# Side-chain swaps in a minibinder against V-type ATP synthase subunit F

The binder covers a largely hydrophobic surface of V-type ATP synthase subunit F from Chloroflexota, formed by strands and flanking helices and edged with charged side chains. It is a 63-residue minibinder with two helices. All structures here, and every call on whether binding improves, come from computation rather than measurement.

Target: MARITVITTSDLAPGFRLTGARVLVADDAARAERLLRQELEEGRPGIIALLEPFYHALPEDLLHRIQTEYEPLVMPLPDGLPGRGQIARRQRLAEMMRRVIGYSLTFRGEEA

Starting binder: NSFSEFGESGEDKIEKFKLIYKFLTVVKELLKMLRETKDKKEKKEIEKKIEELAEEFKEEFGN

The two are predicted to dock like this:
């Protein structure tokens, strides 16, 4: 029941595949929309995650459907973390992992 | 009854989906960081973190 599907670009797809999630590859918004529509036609319960630029490029009729029809749950993966510079981004990411998912990760040089 | 959108078993599934979203968000950001990083040492460090996180996700949520 908890099917996890990720619609992502070819350069990110190998990383998502390491998670064990089902990965559908789209390198443009038109293909991402077609894949999403196919998944919605199947109507499987679970999560469909897609990159935020693809989400915002969806036609209004489809956006309305996924925002009002909550099965499967369709969600955008954010296009960035708040903050500027690499050090701030690393610290933000490590804190997010610790606080939100209870996973303790540190980047080398965290005190610097 | 309309409090459960993800099935009848309830809160464990909802919390699991929220955690999945957060894991996937972190994985995406690590992958973007890897793409933007030029230094070989930093790239290897980021790759190792991605592999560790992905393995934890698979153990927690994989089939």
């Amino acid at each position: 029941m908890a099917r996890i599907t990720v619609i992502t670009t070819s350069d990110l797809a190998p990383g998502f595949r390491l998670t064990g999630a089902r990965v559908l590859v789209a390198d443009d918004a038109a293909r991402a929309e077609r894949l999403l529509r196919q998944e919605l036609e199947e109507g499987r319960p679970g999560i469909i995650a897609l990159l935020e630029p693809f989400y915002h490029a969806l036609p209004e009729d489809l956006l309305h459907r996924i925002q009002t029809e909550y099965e499967p749950l369709v969600m955008p993966l954010p296009d960035g973390l708040p903050g500027r510079g690499q050090i701030a981004r690393r610290q933000r990411l490590a804190e997010m992992m610790r606080r939100v998912i209870g996973y303790s990760l540190t980047f080398r040089g965290e005190e610097a | 009854n309309s409090f459960s959108e993800f099935g009848e078993s309830g809160e464990d599934k909802i919390e699991k989906f929220k955690l999945i979203y957060k894991f996937l968000t972190v994985v995406k950001e690590l992958l973007k960081m890897l793409r933007e990083t030029k230094d070989k040492k930093e790239k290897k460090e980021i790759e190792k973190k991605i592999e560790e996180l992905a393995e934890e996700f698979k153990e927690e949520f994989g089939n």

Initially, the binder's first helix lays Ile20, Leu24 and Leu31 on hydrophobic target residues, including Ile4, Phe16 and Leu77. Its second helix touches the target's Leu18 and Thr19. Each mutant is compared with the working design, the best so far. Residues belong to the binder unless assigned to the target.

## Glu36→Tyr + Ala54→Thr

Glu36→Tyr + Ala54→Thr is a much poorer predicted binder, and no reliable placement emerges for it. Glu36 had paired with the target's Arg89, while Ala54 sat against the target's Leu18 and Thr19. Losing the charge or crowding the alanine site could be responsible.

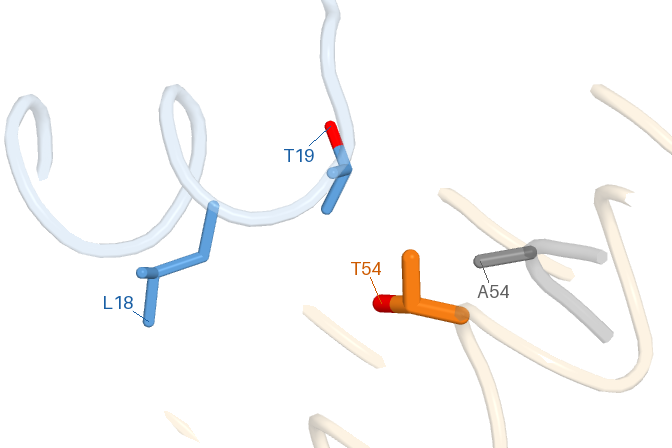
Ala54→Thr beside the target's Leu18 and Thr19, with the old side chain gray, the new one orange and target residues blue. These views use one predicted model apiece and draw its polar contacts as dashes; only those that persist from model to model count as bonds in the text.

## Phe17→Tyr + Lys28→Leu + Glu29→Asp

Phe17→Tyr + Lys28→Leu + Glu29→Asp gives a better predicted binder and becomes the working design. Leu28 gives up lysine's salt bridge to the target's Asp79 but lies among the target's Phe16, Leu51 and Leu77, plausibly a better setting for a nonpolar group. Tyr17 adds contacts with the target's Gly46 and Leu73, while Asp29 loses a hydrogen bond to the target's Gly80 backbone. No swap can be credited alone.

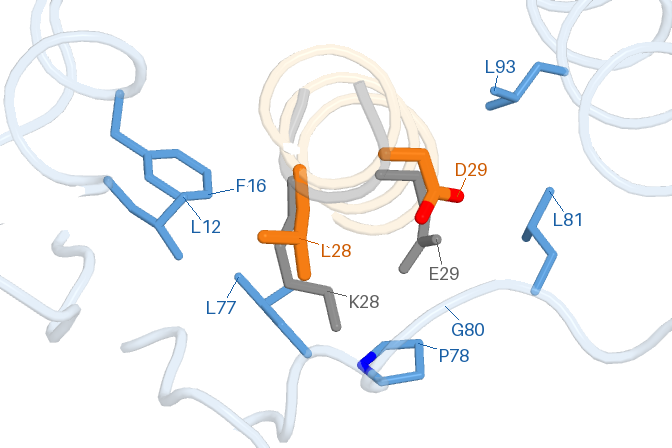
Lys28→Leu + Glu29→Asp near the target's Phe16, Leu77, Gly80 and Leu81.

## Phe23→Met + Lys49→Glu

With Phe23→Met + Lys49→Glu, the design is a better predicted binder, and both swaps are kept. On the second helix, position 49 exchanges contact with the target's Met97 for a salt bridge to the target's Arg90, which Glu45 also engages. The charge reversal may suit this basic edge. Position 23 has no consistent partner before or after.

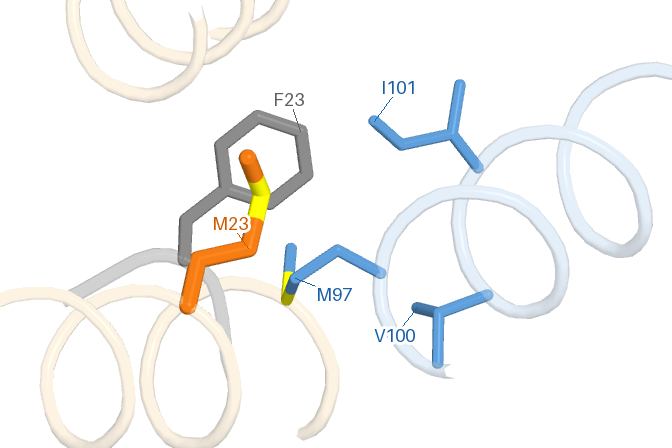
Phe23→Met near the target's Met97, Val100 and Ile101.

## Tyr17→Phe + Val27→Leu + Leu28→Gly

Tyr17→Phe + Val27→Leu + Leu28→Gly leaves predicted binding about level and is not adopted. Phe17 retains the target's Ile47 and Leu73, and Leu27 stays on the target's Phe16. Gly28 loses nearly all of leucine's packing, so the contacts do not readily explain the tie.

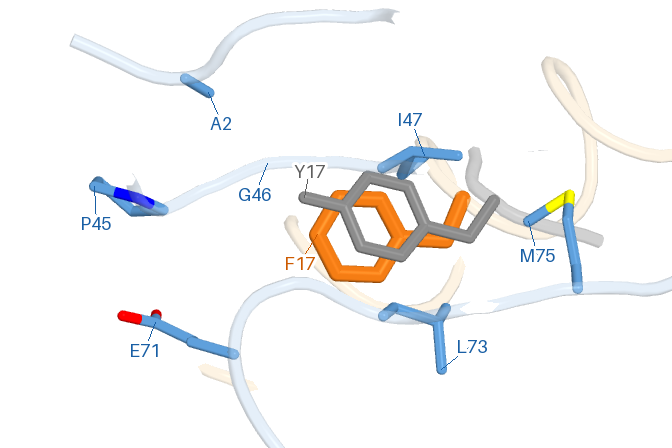
Tyr17→Phe near the target's Gly46, Ile47 and Leu73.

## Lys16→Leu + Met33→Glu

The mutant Lys16→Leu + Met33→Glu is a poorer predicted binder. Met33 had rested against the target's Arg89 and Arg90. In a shifted pose, Glu33 pairs with neither and only grazes the target's Pro82, and Glu45 loses its salt bridge. Position 16 makes no lasting contact either way.

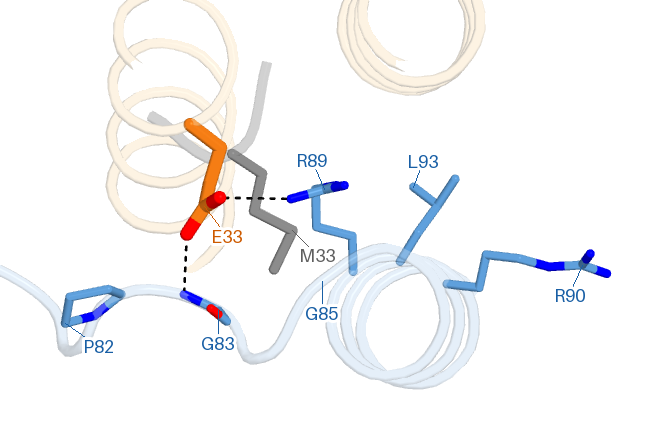
Met33→Glu near the target's Pro82, Arg89 and Arg90.

## Met23→Leu + Met33→Tyr

Met23→Leu + Met33→Tyr also yields a poorer predicted binder. Tyr33 lies against the target's Pro82 instead of the two arginines, and position 23 still lacks a regular partner. Leaving the arginines may be the cost.

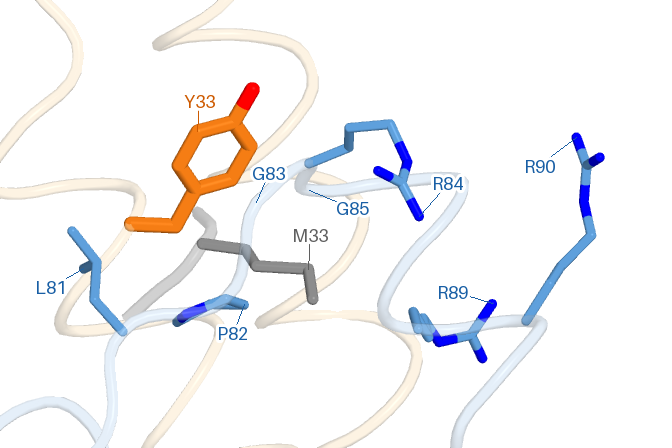
Met33→Tyr near the target's Pro82, Arg89 and Arg90.

## Leu19→Tyr + Leu24→Phe + Glu36→Asn

Leu19→Tyr + Leu24→Phe + Glu36→Asn makes a far poorer predicted binder, with no dependable pose. Leu24 had fitted among the target's Val6, Phe16 and Leu77, and Leu19 against the target's Val100 and Ser104. Aromatic rings may be too bulky there. Glu36 was only marginally in contact, though its swap cannot be excluded.

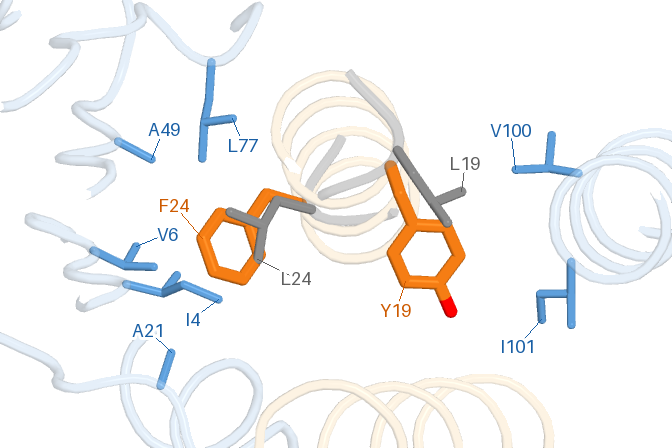
Leu24→Phe + Leu19→Tyr, overlaid on the working design's pose, near the target's Val6, Leu77 and Val100.

## Leu19→Phe + Arg35→Phe

Introducing Leu19→Phe + Arg35→Phe produces a poorer predicted binder. Phe19 moves from the target's Val100 and Ser104 to its Tyr103. Phe35 touches the target's Asp11 and Leu12 but cannot keep arginine's salt bridge to that aspartate. Glu45 also loses its ion pair, leaving several possible causes.

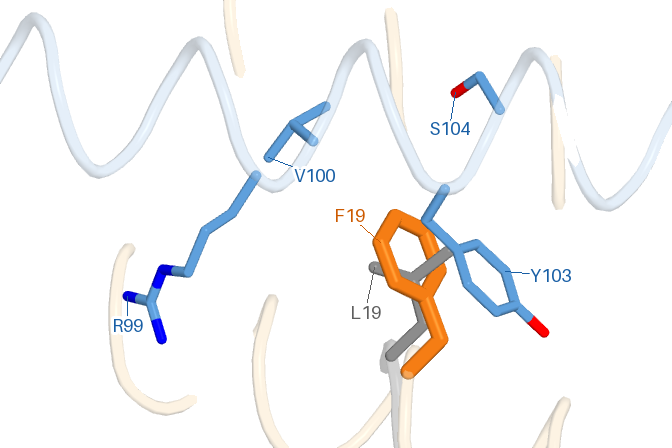
Leu19→Phe near the target's Val100, Tyr103 and Ser104.

## Met23→Tyr + Lys32→Leu

For Met23→Tyr + Lys32→Leu, predicted binding is essentially unchanged, and the working design stands. Leu32 trades a salt bridge and backbone hydrogen bond with the target's Asp79 for packing on its Leu12, while Tyr23 reaches the target's Val100. The nonpolar gains may offset the polar losses.

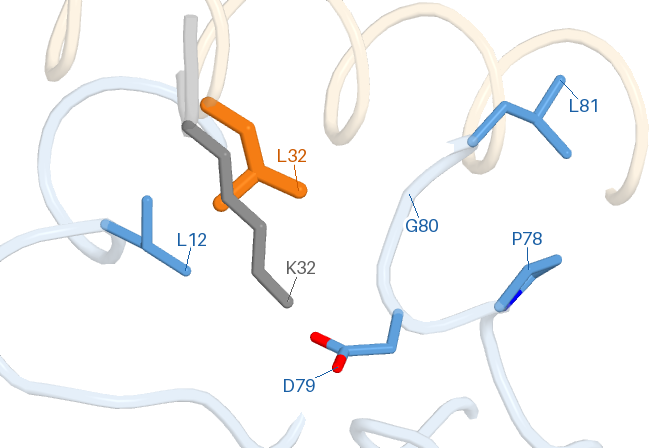
Lys32→Leu near the target's Leu12, Asp79 and Leu81.

## Tyr17→Leu + Asp29→Val

Tyr17→Leu + Asp29→Val is neither a better nor a poorer predicted binder, and is set aside. Leu17 still covers the target's Ile47 and Leu73, suggesting that a ring is dispensable here. Val29 keeps contact with the target's Leu93 and adds its Leu81, without evident benefit.

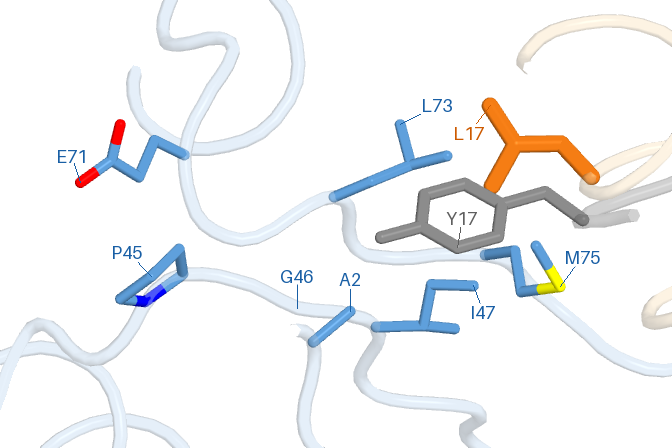
Tyr17→Leu near the target's Gly46, Ile47 and Leu73.

## Tyr17→Trp + Met23→Tyr + Lys32→His

Combining Tyr17→Trp + Met23→Tyr + Lys32→His gives a poorer predicted binder. Trp17 gains no partner over tyrosine, and Tyr23 finds no steady one. His32 leaves the target's Asp79 for its Leu12, and Glu45 loses its salt bridge. Polar losses may go uncompensated this time.

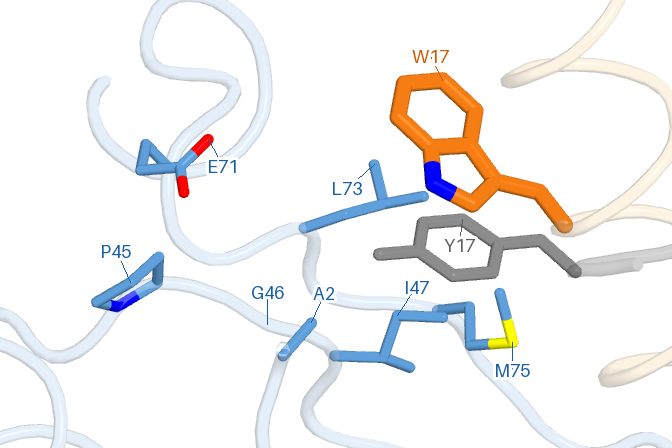
Tyr17→Trp near the target's Gly46, Ile47 and Leu73.

## Leu31→Phe + Glu45→Tyr + Leu53→Met

Leu31→Phe + Glu45→Tyr + Leu53→Met results in a much poorer predicted binder. Leu31 had nestled against the target's Leu12, Gly15 and Phe16. Phe31 exchanges the last of these for the target's Pro14, and the binder shifts. Tyr45 forfeits the salt bridge to the target's Arg90, and Met53 only brushes the target's Met97, on which leucine had packed.

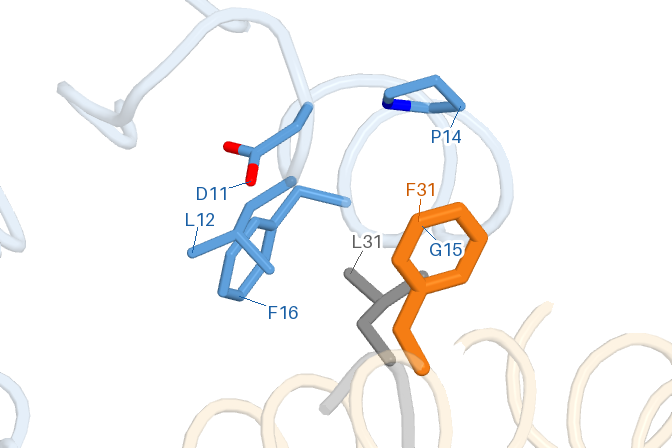
Leu31→Phe near the target's Leu12, Pro14, Gly15 and Phe16.

## Ser9→Asn + Lys13→Ala + Met33→Glu

The set Ser9→Asn + Lys13→Ala + Met33→Glu is a poorer predicted binder. Ala13 removes a salt bridge to the target's Glu71, and position 9 stays without a stable contact. The pose changes, leaving Glu33 against the target's Gly85, again without an arginine partner.

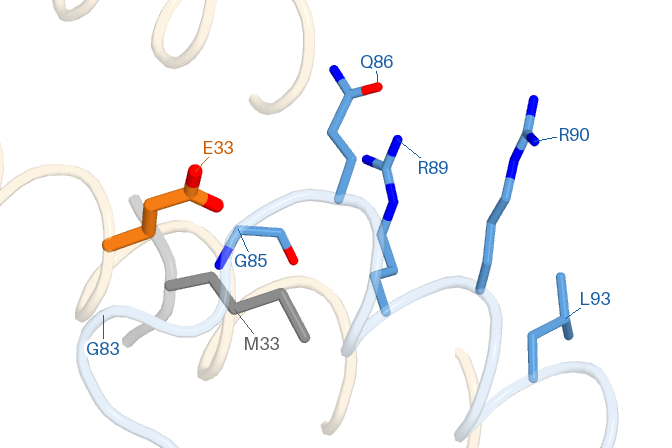
Met33→Glu near the target's Gly85, Arg89 and Arg90.

## Ile20→Thr + Glu42→Lys + Leu53→Gln

Ile20→Thr + Glu42→Lys + Leu53→Gln comes out as a poorer predicted binder in an altered pose. Thr20 keeps the target's Ile4 and Ile47 and adds its Met75, but brings a hydroxyl into nonpolar surroundings. Gln53 loses the target's Met97, and Lys42 loses glutamate's faint contact with the target's Arg90. Reduced hydrophobicity and charge repulsion could both contribute.

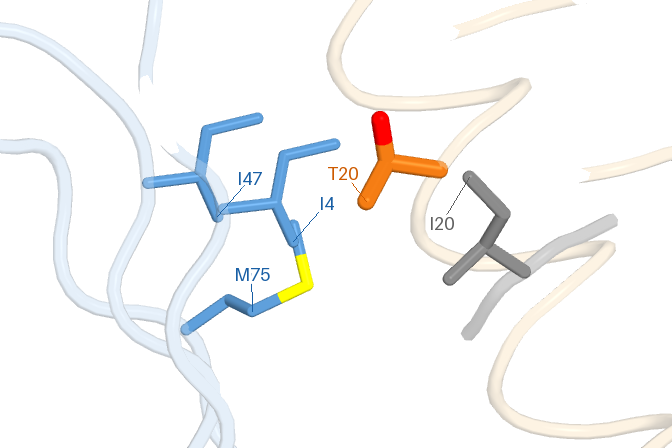
Ile20→Thr near the target's Ile4, Ile47 and Met75.

## Leu31→Phe + Phe57→Leu

With Leu31→Phe + Phe57→Leu, the mutant is a far poorer predicted binder. Phe31 again trades the target's Phe16 for its Pro14 as the binder moves, and Leu28 loses the target's Leu51 and Leu77. Leu57 keeps the target's Thr19 but no longer reaches its Ile4. The repeated pattern suggests that a ring fits badly at position 31, although that swap is never isolated.

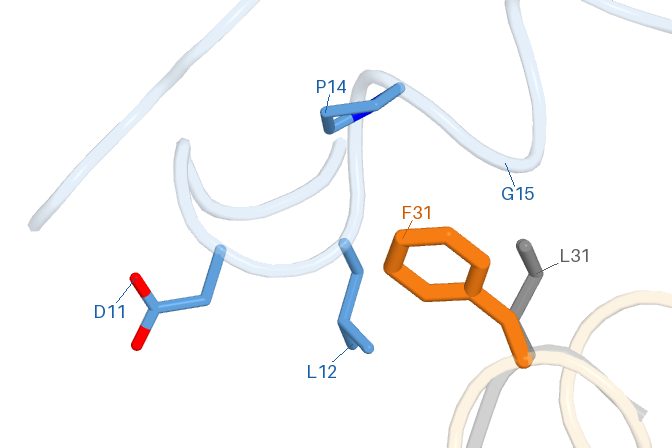
Leu31→Phe, with the old binder overlaid on the new pose, near the target's Leu12, Pro14 and Gly15.

## Met23→Trp + Leu28→Met

Met23→Trp + Leu28→Met is a much poorer predicted binder. Trp23 gains the target's Val100, while Met28 keeps the target's Phe16 and Leu51 but loses its Leu77. These modest changes do not explain so large a drop, especially as a mutant with Gly28 held level.

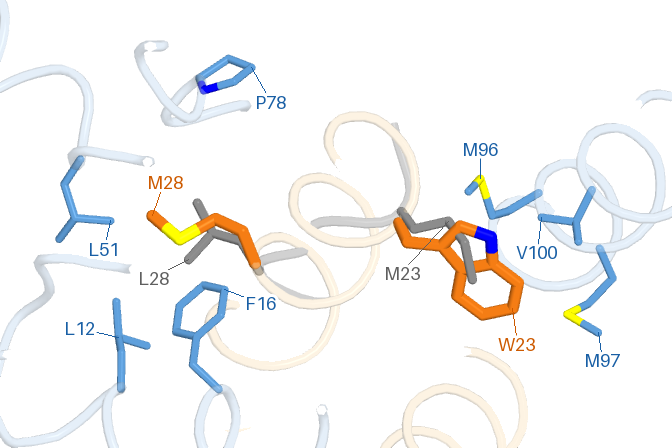
Leu28→Met + Met23→Trp near the target's Phe16, Leu51 and Val100.

## Tyr17→Asp + Val27→Ile + Arg35→Ala

Tyr17→Asp + Val27→Ile + Arg35→Ala yields a better predicted binder and becomes the working design. Asp17 retains only the target's Leu73, Ile27 stays on the target's Phe16, and Ala35 gives up the salt bridge to the target's Asp11. These local changes hardly explain the gain. Elsewhere, Asp29 now pairs with the target's Arg89, which may help.

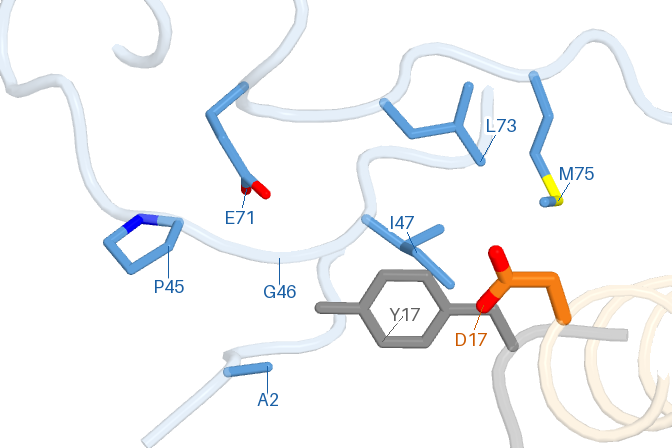
Tyr17→Asp near the target's Gly46, Ile47 and Leu73.

## Ala35→Arg + Lys58→Glu + Glu60→Phe

Applying Ala35→Arg + Lys58→Glu + Glu60→Phe makes a poorer predicted binder. Arg35 restores the salt bridge to the target's Asp11, Glu58 adds the target's Gly20 to its existing contact with Thr19, and the previously peripheral position 60 now meets the target's Met97 and Ile101. The pose shifts, but these added contacts give no clear reason for the decline.

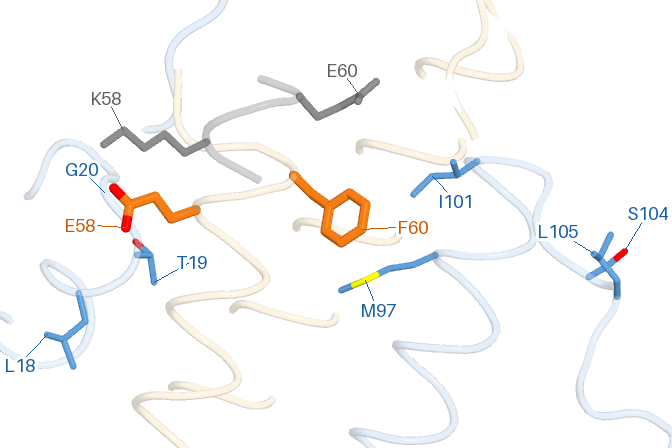
Lys58→Glu + Glu60→Phe near the target's Thr19, Gly20, Met97 and Ile101.

## Ile27→Leu + Met33→Glu

Ile27→Leu + Met33→Glu is a better predicted binder and is carried forward. Leu27 remains on the target's Phe16. Where methionine only lay against the target's Arg90, Glu33 forms salt bridges with both that residue and the target's Arg108. The binder repositions, and Glu15 pairs with the target's Arg99. Glu33 found no such partners in two earlier mutants, so its value probably depends on the surrounding sequence and pose.

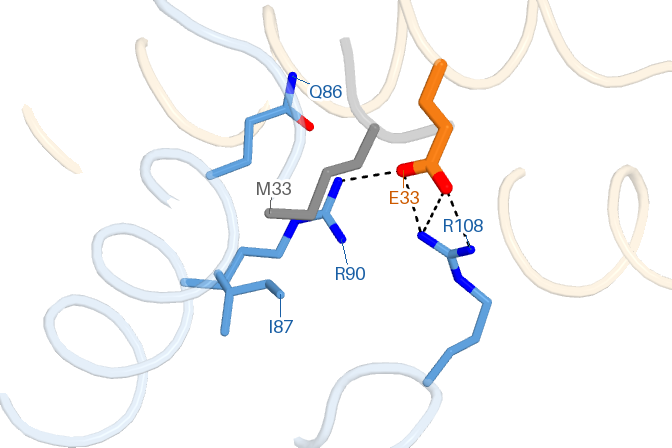
Met33→Glu near the target's Arg90 and Arg108.

## The final design

This last mutant is the best overall and a far better predicted binder than the start, with a confidently modelled interface. It carries Phe17→Asp + Phe23→Met + Val27→Leu + Lys28→Leu + Glu29→Asp + Met33→Glu + Arg35→Ala + Lys49→Glu.

Final binder: NSFSEFGESGEDKIEKDKLIYKMLTVLLDLLKELAETKDKKEKKEIEKEIEELAEEFKEEFGN

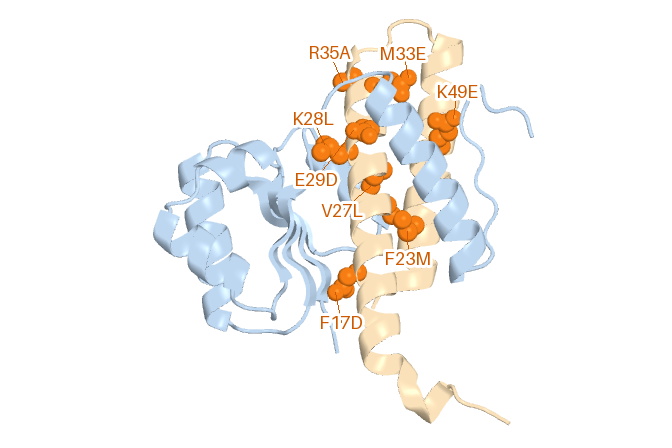
The final complex, with the target pale blue, the binder pale orange and side chains that differ from the start as orange spheres.

## What the target wants from a binder

The predictions favor an aliphatic core on the first helix. Leucines at 24, 27, 28 and 31 surround the target's Phe16, and Ile20 covers the target's Ile4 and Ile47. Tyr21 lies on the target's Met75, Leu77 and Pro78. On the second helix, small Ala54 and aromatic Phe57 meet the target's Thr19.

They also favor acidic side chains facing the target's arginines. Asp29 pairs with the target's Arg89, Glu33 with its Arg90 and Arg108, Glu42 and Glu49 with its Arg108, and Glu15 with its Arg99. Position 17 accepts varied side chains, and a salt bridge from position 35 appears unnecessary.

The predictions argue against rings at 19, 24 and 31, tryptophan at 23 combined with methionine at 28, and polar replacements at 20, 53 and 54. All of these appear only alongside other swaps, so each warning is provisional.